Substitutions in a nanobody against the glycerol operon regulatory protein

The target is the glycerol operon regulatory protein from Bacillales: MEGTEHQQVNSTVERALILLELVSEKGEGVALAELVKEVGLPKTTIYRLLETLKSRNYVQFDPSTDKYSIGLKTLEIGVFGLHKMQIVEVASRHLRELSEITGETSFFAAYHSGETVYLYKIEGSRSISIRAELGMRRPVHCTAVGKAILSTYSREEVNRIIQEKGMARYTPNTIVDLEQLHEELRNIRKAGYAMDREEIEAGLTCYAVPIYNYTGRSVGTISLGGPASRMVENKNELTRELMEAGLRISRRLGFVPRIGSKL

The starting binder is a nanobody (VHH): EVQLLESGGGEVQPGGSLRLSCAASGFTLSRYINHWYRQAPGKQREWVSTIDTDGKTYYASSVKGRFTISRDNAKNTLYLQMSSLRAEDTAVYYCAKDRKLRGRSYGTDYWGQGTLVTVKP

Structure prediction before any mutation:
Amino acid sequence: MEGTEHQQVNSTVERALILLELVSEKGEGVALAELVKEVGLPKTTIYRLLETLKSRNYVQFDPSTDKYSIGLKTLEIGVFGLHKMQIVEVASRHLRELSEITGETSFFAAYHSGETVYLYKIEGSRSISIRAELGMRRPVHCTAVGKAILSTYSREEVNRIIQEKGMARYTPNTIVDLEQLHEELRNIRKAGYAMDREEIEAGLTCYAVPIYNYTGRSVGTISLGGPASRMVENKNELTRELMEAGLRISRRLGFVPRIGSKL
Amino acid sequence: EVQLLESGGGEVQPGGSLRLSCAASGFTLSRYINHWYRQAPGKQREWVSTIDTDGKTYYASSVKGRFTISRDNAKNTLYLQMSSLRAEDTAVYYCAKDRKLRGRSYGTDYWGQGTLVTVKP
């Protein structure tokens, strides 16, 4: 089965978007030669696509280094998107307080198309080993934020997402069996928080909780992440603070817990 | 255009062997994590094997010791060598591309069309 419906896409647009994404991942800039090696398309094709992106300020070129980097248009579009997100406005104060109390880096992440995307971050005072950055996409089966979101879905919805996105192993601790994932999600519902036990990256542990709005559906997650040993050592405090922050944010979005709900 | 084209499936007796190939175009395979997945009729798609950018390999417990993932960089082709095949290995096999690890983005973003492997009694 195709992982996408390729007959529904314009290949030129797809290639330009892939190049834009690659340039964004190379934060200090990337040379044309490196992009050619990474993509495996003719140099002239890649050059023309980059020049198109440059003409609309999606990328920029520094003649002193001969490197392409992200252009200001991407920031402009991204800022408009964030300003329109009510949940980020509501969450940001609570995330700041959470990071100040715990010393750990906090995040807001959204679910989109079977993946998690980190949209807002408050740097903690203790951590220098932050591996999640804004705009990163992560699989849902092996991240705390992903598992927190999946725990709010039915078994059938989870199965559909995993069918579509896969369930690859990234570390020895990654859950790669669907029935084991469902057991984990059940445990998350009981505990009220999700934990990433070095499942996406060795040395990284995160806790996450879903955020609900007035409909009772999850609209995103908040999380704390840091070095595994410190996160595990402080688990009780971190999870308590995280769950309290999550409830406050959800209440401000109109969430009213049902009788018998842990949230 | 990004394409993953699987081949090498077919019918085989229990205990037999097959080698699956996945020709990649529109990107350089070795720059990304690559996977094999399979889906038996009426079942969920399941992860089978992974090869990372450094050439390290990982396997599902159900196939470890019997299947070998490999990559030919000159041909831009991913392989799955399957041996000691069993009836439960009957499935459509898919190769898949993961995102590049730089910047810590992960997740399968392209799939092949699949190739059928049938292990007949």
């Amino acid at each position: 089965m195709e992982g996408t419906e390729h007959q529904q896409v314009n290949s030129t647009v797809e290639r330009a978007l892939i190049l834009l994404e690659l340039v964004s991942e190379k934060g200090e800039g990337v040379a044309l030669a490196e992009l050619v090696k990474e993509v495996g398309l003719p140099k002239t094709t890649i050059y023309r696509l980059l020049e198109t992106l440059k003409s609309r300020n999606y990328v920029q070129f520094d003649p002193s280094t001969d490197k392409y980097s992200i252009g200001l248009k991407t920031l402009e579009i991204g800022v408009f998107g964030l300003h329109k997100m009510q949940i980020v406005e509501v969450a940001s104060r609570h995330l700041r307080e959470l990071s100040e109390i715990t010393g750990e880096t906090s995040f807001f992440a959204a679910y989109h198309s079977g993946e998690t995307v980190y949209l807002y971050k408050i740097e903690g005072s203790r951590s220098i080993s932050i591996r999640a950055e804004l705009g990163m996409r992560r699989p849902v089966h092996c991240t705390a934020v992903g598992k927190a979101i999946l725990s709010t879905y039915s078994r059938e919805e989870v199965n559909r997402i995993i069918q579509e996105k896969g369930m690859a192993r990234y570390t020895p601790n990654t859950i790669v069996d669907l029935e084991q994932l469902h057991e984990e999600l059940r445990n998350i519902r009981k505990a009220g928080y999700a934990m990433d036990r070095e499942e996406i990256e060795a040395g990284l542990t995160c806790y996450a909780v879903p955020i609900y709005n007035y409909t009772g559906r999850s609209v995103g997650t908040i999380s704390l992440g840091g070095p595994a040993s410190r996160m595990v050592e402080n688990k009780n405090e971190l999870t308590r603070e995280l769950m309290e922050a999550g409830l406050r944010i959800s209440r401000r979005l109109g969430f009213v817990p049902r009788i018998g709900s842990k949230l | 255009e990004v394409q993953l084209l699987e081949s090498g499936g077919g019918e085989v007796q229990p205990g037999g062997s097959l080698r699956l190939s996945c020709a990649a175009s529109g990107f350089t395979l070795s720059r990304y994590i690559n996977h094999w997945y399979r889906q038996a009729p009426g079942k969920q798609r399941e992860w089978v094997s992974t090869i990372d950018t450094d050439g390290k390999t990982y396997y599902a417990s159900s196939v470890k010791g019997r299947f070998t993932i490999s990559r030919d960089n000159a041909k831009n082709t991913l392989y799955l060598q399957m041996s000691s095949l069993r009836a439960e290995d009957t499935a459509v096999y898919y190769c898949a591309k993961d995102r590049k690890l730089r910047g810590r983005s992960y997740g399968t973003d392209y799939w092949g069309q699949g190739t059928l492997v049938t292990v007949k009694p």

The site centers on a target loop running from Gly166 to Pro172, which offers both backbone groups and the side chains of Ala168, Arg169 and Tyr170. The nanobody's framework lies against this loop and the helix before it, while CDR3 reaches target strands carrying Glu115 and Arg137. Numbering is sequential along each chain and follows no antibody scheme. Every structure here is computed, and every verdict on binding is a prediction from the modeled interface rather than a measurement.

Round 1 makes the substitution D52Q in CDR2, where the binder's Asp52 has no stable contact with the target. Should this change be made, recognition of the target is predicted to improve. The new glutamine only grazes the target's Tyr170, so the benefit may come from placing a longer, uncharged polar side chain beside the loop. This variant becomes the running best.

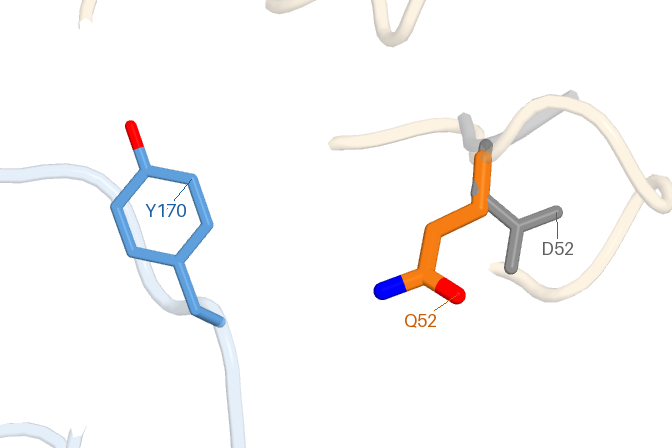
D52Q beside the target's Tyr170, with the old side chain in gray, the new one in orange and target residues in blue. The close-ups each come from a single predicted structure, whose polar contacts are dashed; the discussion ignores those that don't recur across predictions.

Round 2 tries S105G in CDR3, replacing a serine that hydrogen-bonds to the backbone of the target's Arg137. Applied to the running best, it favors binding in the model and is kept. Gly105 merely brushes the target's Met136 and Arg137, and the binder's Tyr106 stops resting on the target's Arg138. Lost contacts do not explain a gain; perhaps glycine lets CDR3 adopt a more comfortable backbone conformation.

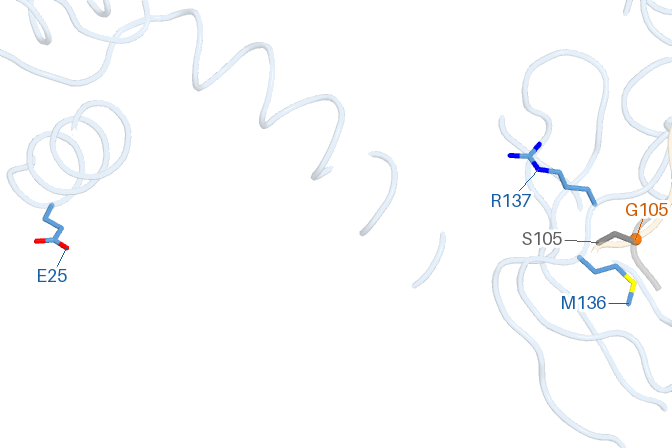
S105G with the target's Glu25, Met136 and Arg137.

Round 3 brings T108W, at a CDR3 threonine in light contact with the target's Lys165 and Tyr170. The T108W form is predicted to grip the target far less tightly, and it is set aside. The model cannot place this binder reliably, so there are no new contacts to read. An indole is probably too bulky for the space the threonine occupies.

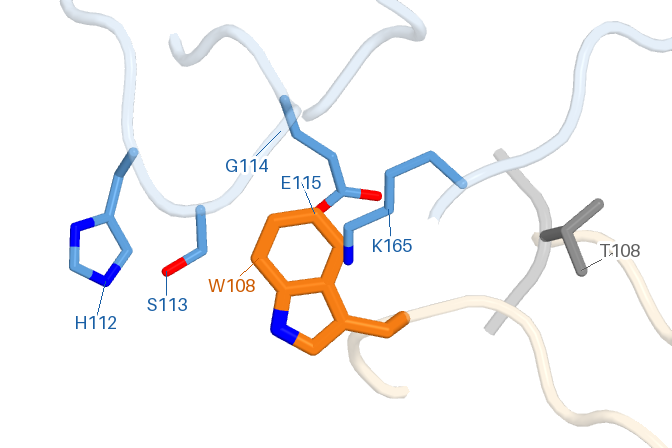
T108W laid onto the earlier design's pose, near the target's His112, Glu115 and Lys165.

Round 4 combines L29I and I33P in CDR1 with G105D in CDR3. The binder's Leu29 has no lasting target contact, its Ile33 sits against the target's Tyr170, and its Gly105 skims the target's Met136 and Arg137. The predicted binding outlook is strongly negative, and none of the three is kept. No dependable complex emerges. Proline could distort the backbone near the central loop, and aspartate could undo the freedom glycine gave CDR3, but the blame cannot be assigned to any one substitution.

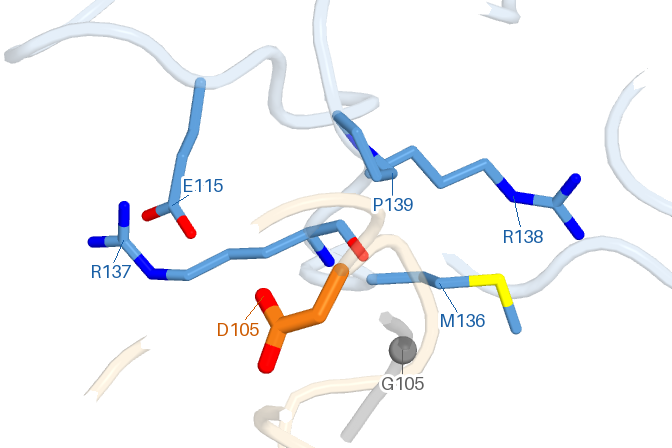
G105D laid onto the earlier design's pose, with the target's Glu115 and Met136 through Pro139.

Round 5 models R104S, at a CDR3 arginine that in the running best only just reaches the target's Arg137. It appears to leave predicted binding about the same. Ser104 makes a glancing contact with the target's Glu25, which suggests that one marginal interaction has been traded for another. The running best retains Arg104.

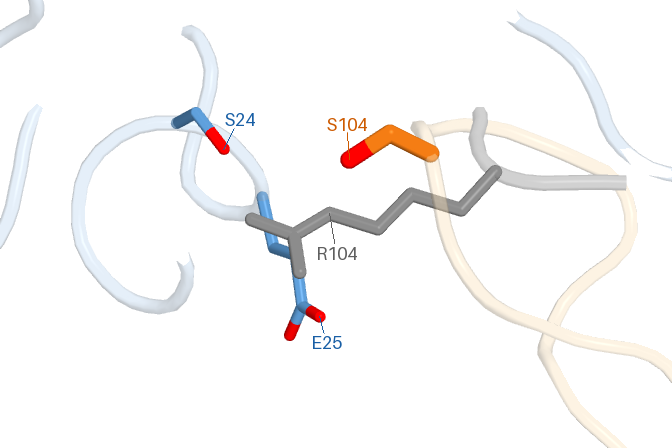
R104S near the target's Ser24 and Glu25, with the old binder laid onto the new pose.

Round 6 makes Y58H, R99Q and Y106L together. In CDR2, Tyr58 lies across the target's Arg169, Thr171 and Pro172. In CDR3, Arg99 forms a salt bridge with the target's Glu115 and leans on its Arg137. The binder's Tyr106 pairs backbone to backbone with that same arginine, nestles among the target's Pro139, Tyr170, Ile200 and Glu201, and hydrogen-bonds to the last of these. Should all three be changed, recognition is expected to deteriorate sharply, so the running best stands. The variant has no credible docked position. Two tyrosine surfaces and a charge pair are removed at once, and this round cannot separate their costs.

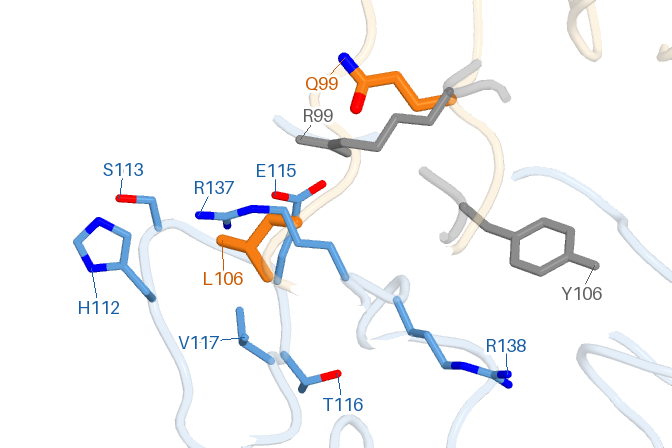
Y106L and R99Q laid onto the earlier design's pose, with target residues including Glu115, Arg137 and Arg138.

Round 7 tests Y58T alone, at the tyrosine covering the target's Arg169, Thr171 and Pro172. Applied to the running best, it strongly disfavors modeled binding and is dropped. The binder's placement becomes uncertain. A short, branched threonine presumably cannot span the stretch of loop that the flat ring covers.

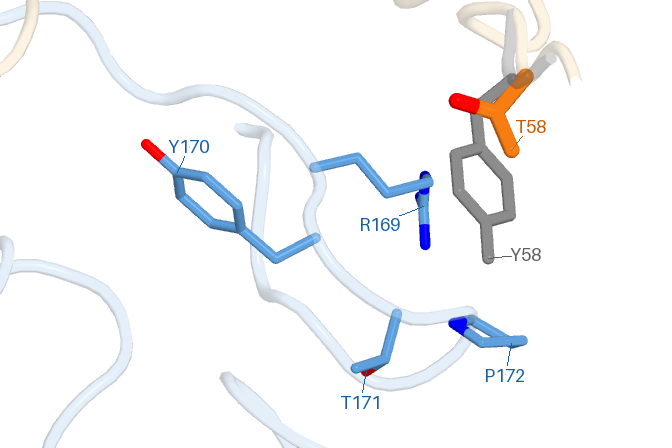
Y58T laid onto the earlier design's pose, beside the target's Arg169 through Pro172.

Round 8 reverses a charge with R99D, at the arginine that pairs with the target's Glu115 while lying against the like-charged Arg137. The R99D form is computed to hold the target much less tightly, and Arg99 stays. No trustworthy pose is available. An aspartate might seem a good partner for the target's Arg137, but it is short and would also face Glu115, likely turning a salt bridge into a repulsion.

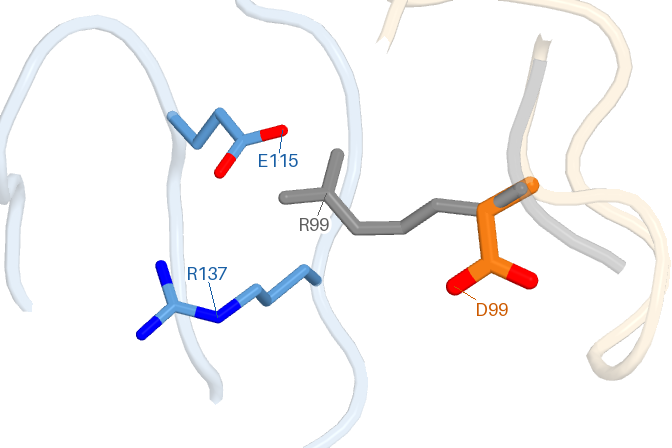
R99D laid onto the earlier design's pose, with the target's Glu115 and Arg137.

Round 9 introduces L101Y, at a CDR3 leucine with no consistent target contact. The modeled outlook for binding is positive, and the variant becomes the running best. Tyr101 has no consistent contact either, so the interface offers no direct explanation. An effect on the shape of CDR3 is possible.

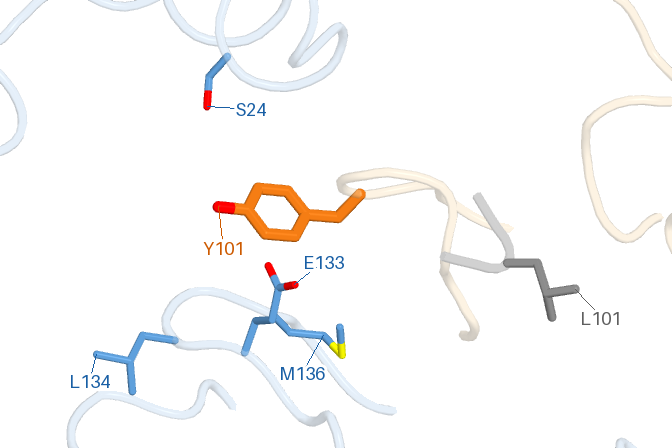
L101Y with the target's Ser24, Glu133, Leu134 and Met136, the old binder laid onto the new pose.

Round 10 concerns H35W in CDR1, where the histidine rests on the target's Ala168. As modeled, it appears to impair binding severely, and it is not kept. The complex is too uncertain to show what the tryptophan touches. The target's alanine allows a close approach, and a side chain of different size and shape may spoil that fit.

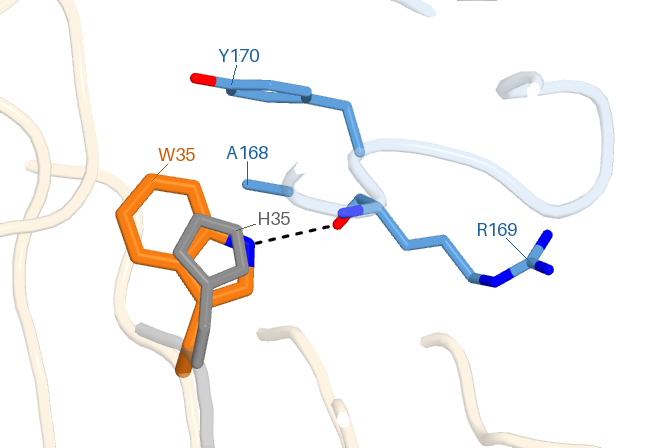
H35W with the target's Ala168, Arg169 and Tyr170.

Round 11 tries Y58R, at a tyrosine that now contacts the target's whole stretch from Arg169 to Pro172. With this substitution, recognition is predicted to fall steeply, so Tyr58 remains. The model settles on no reliable arrangement. Arginine has the length that threonine lacks, but it brings a positive charge near the target's Arg169. Both replacements lose the aromatic ring, which is the simplest shared explanation.

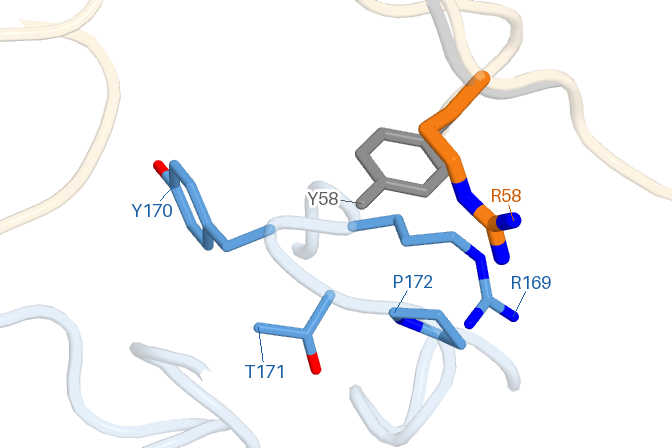
Y58R laid onto the earlier design's pose, beside the target's Arg169 through Pro172.

Round 12 makes R99S. The binder's arginine still bridges to the target's Glu115 and lies on Arg137, with the target's Lys165 now close as well. Applied to the running best, the substitution heavily disfavors predicted binding and is discarded. There is no convincing pose to inspect. Since a neutral serine fares badly, as aspartate does, the arginine's salt bridge and reach seem to outweigh any repulsion from its positive neighbors.

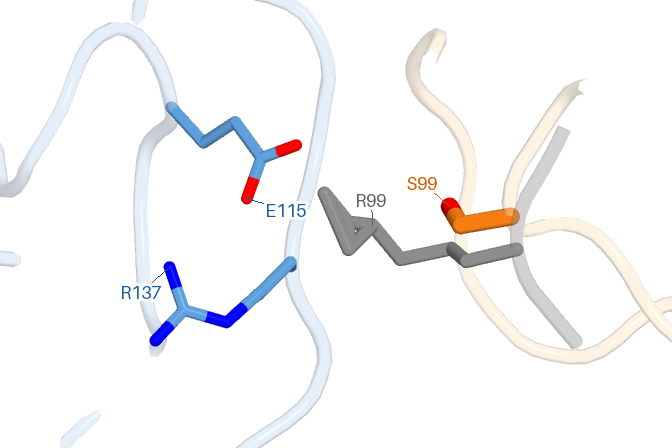
R99S with the target's Glu115 and Arg137.

Round 13 puts a flexible side chain in place of the histidine against the target's Ala168, with H35M. This form is expected to grip the target far more weakly, and the running best is unchanged. Its position on the target is unresolved. Methionine is much slimmer than tryptophan, so bulk alone is an unlikely account of both results; histidine's compact, polar ring may be what suits this spot.

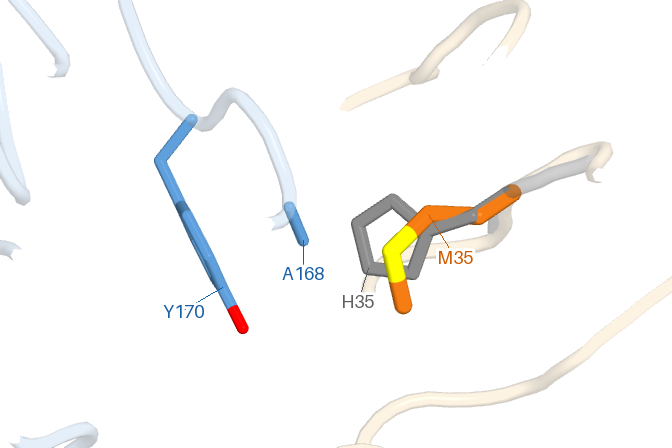
H35M with the target's Ala168 and Tyr170.

Round 14 tests Q52Y, at a glutamine that in the running best now hydrogen-bonds to the backbone of the target's Tyr170. The computed binding outlook is very poor, and Gln52 is retained. Tyr52 preserves the hydrogen bond and even adds packing against Tyr170. Elsewhere, however, the binder's Tyr58 loses the target's Thr171 and Pro172, and its Gln44 loses a hydrogen bond to the backbone of the target's Asn159. The larger ring seems to win its local contact by shifting the rest of the binder.

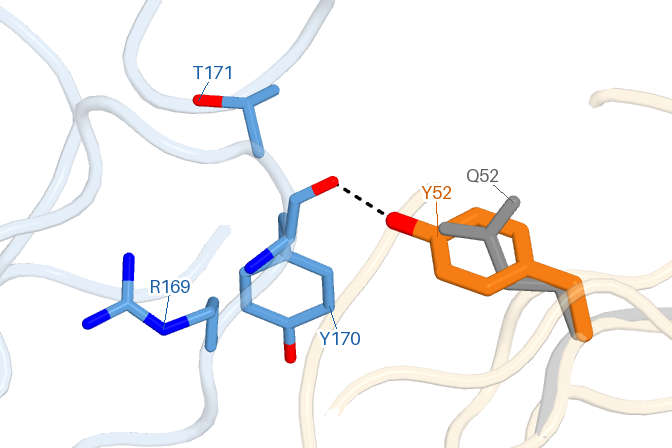
Q52Y with the target's Arg169, Tyr170 and Thr171, the old binder laid onto the new pose.

Round 15 combines G26A and N34M in CDR1 with T57I in CDR2. The binder's Gly26 lightly touches the target's Glu38, while its Asn34 and Thr57 make no persistent target contact. Modeled together, they appear to enhance binding, and all three enter the running best. Ala26 brushes the target's Glu38 and Val39, Met34 and Ile57 still have no steady partners there, and the binder's Arg104 gains a salt bridge with the target's Glu133. The benefit may therefore be indirect, through the seating of the loops, and no single substitution can claim it.

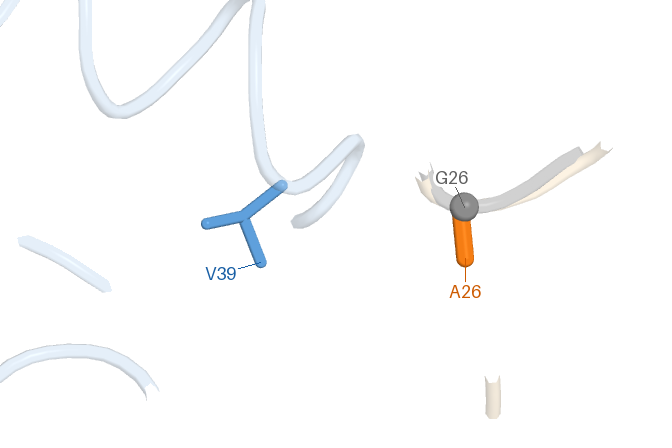
G26A near the target's Val39, with the old binder laid onto the new pose.

Round 16 repeats H35M on this new background, where His35 still sits on the target's Ala168. Should it be made here, recognition is again predicted to deteriorate greatly, and the histidine stays. This time the contacts can be read. Met35 keeps the packing on Ala168, the binder's Tyr37 joins it there, and its Thr50 gains a hydrogen bond to the backbone of the target's Arg169, but the bridge from Arg104 to the target's Glu133 disappears. That loss may contribute, yet methionine also fares badly before the bridge exists, so a specific fit of histidine remains the likelier reading.

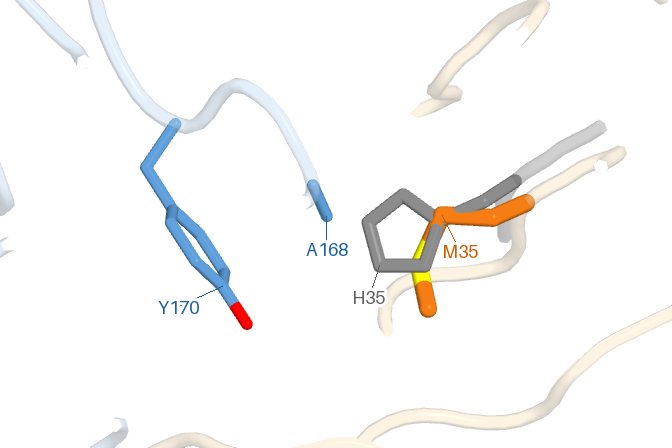
H35M in the round 16 variant, with the target's Ala168 and Tyr170.

The best design overall is that of round 15, which carries G26A, N34M, D52Q, T57I, L101Y and S105G. It ranks far above the start in predicted binding, and its interface is modeled with confidence.

Its sequence is: EVQLLESGGGEVQPGGSLRLSCAASAFTLSRYIMHWYRQAPGKQREWVSTIQTDGKIYYASSVKGRFTISRDNAKNTLYLQMSSLRAEDTAVYYCAKDRKYRGRGYGTDYWGQGTLVTVKP

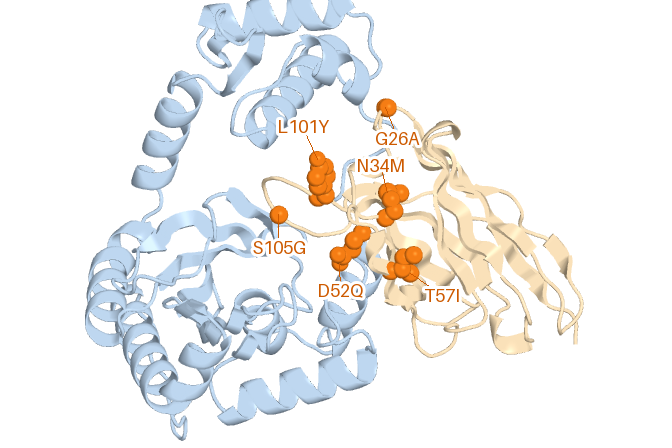
The whole final complex, with the target in pale blue, the binder in pale orange and the side chains that differ from the start as orange spheres.

Against this target, the predictions favor a binder that closely follows the loop from Gly166 to Pro172. That means a histidine at binder position 35 against the target's Ala168, a tyrosine ring at 58 along Arg169 to Pro172, and a slender, neutral glutamine at 52 reaching the backbone of Tyr170. The binder's framework residues Tyr37, Trp47 and Trp111 supply further aromatic surface, while its Gln39, Gln44 and Arg45 backbone hydrogen-bond to the preceding target helix. At another helix, the binder's Arg31 and Tyr32 engage the target's Glu38. These framework and CDR1 contacts are seen in the model but untested by substitution.

In CDR3, the predictions favor a long, positive arginine at 99 for the target's Glu115, and glycine over serine at 105. The binder's Asp98 and Tyr106 both meet the target's Tyr170, and Tyr106 also reaches Pro139, Ile200 and Glu201, although neither is changed on its own. The changes to avoid are removing the charge and reach at 99, losing the ring at 58, putting tryptophan or methionine at 35, and adding bulky aromatics at 52 or 108. The predicted gains all come from positions with light or no target contact, with the central contacts left in place.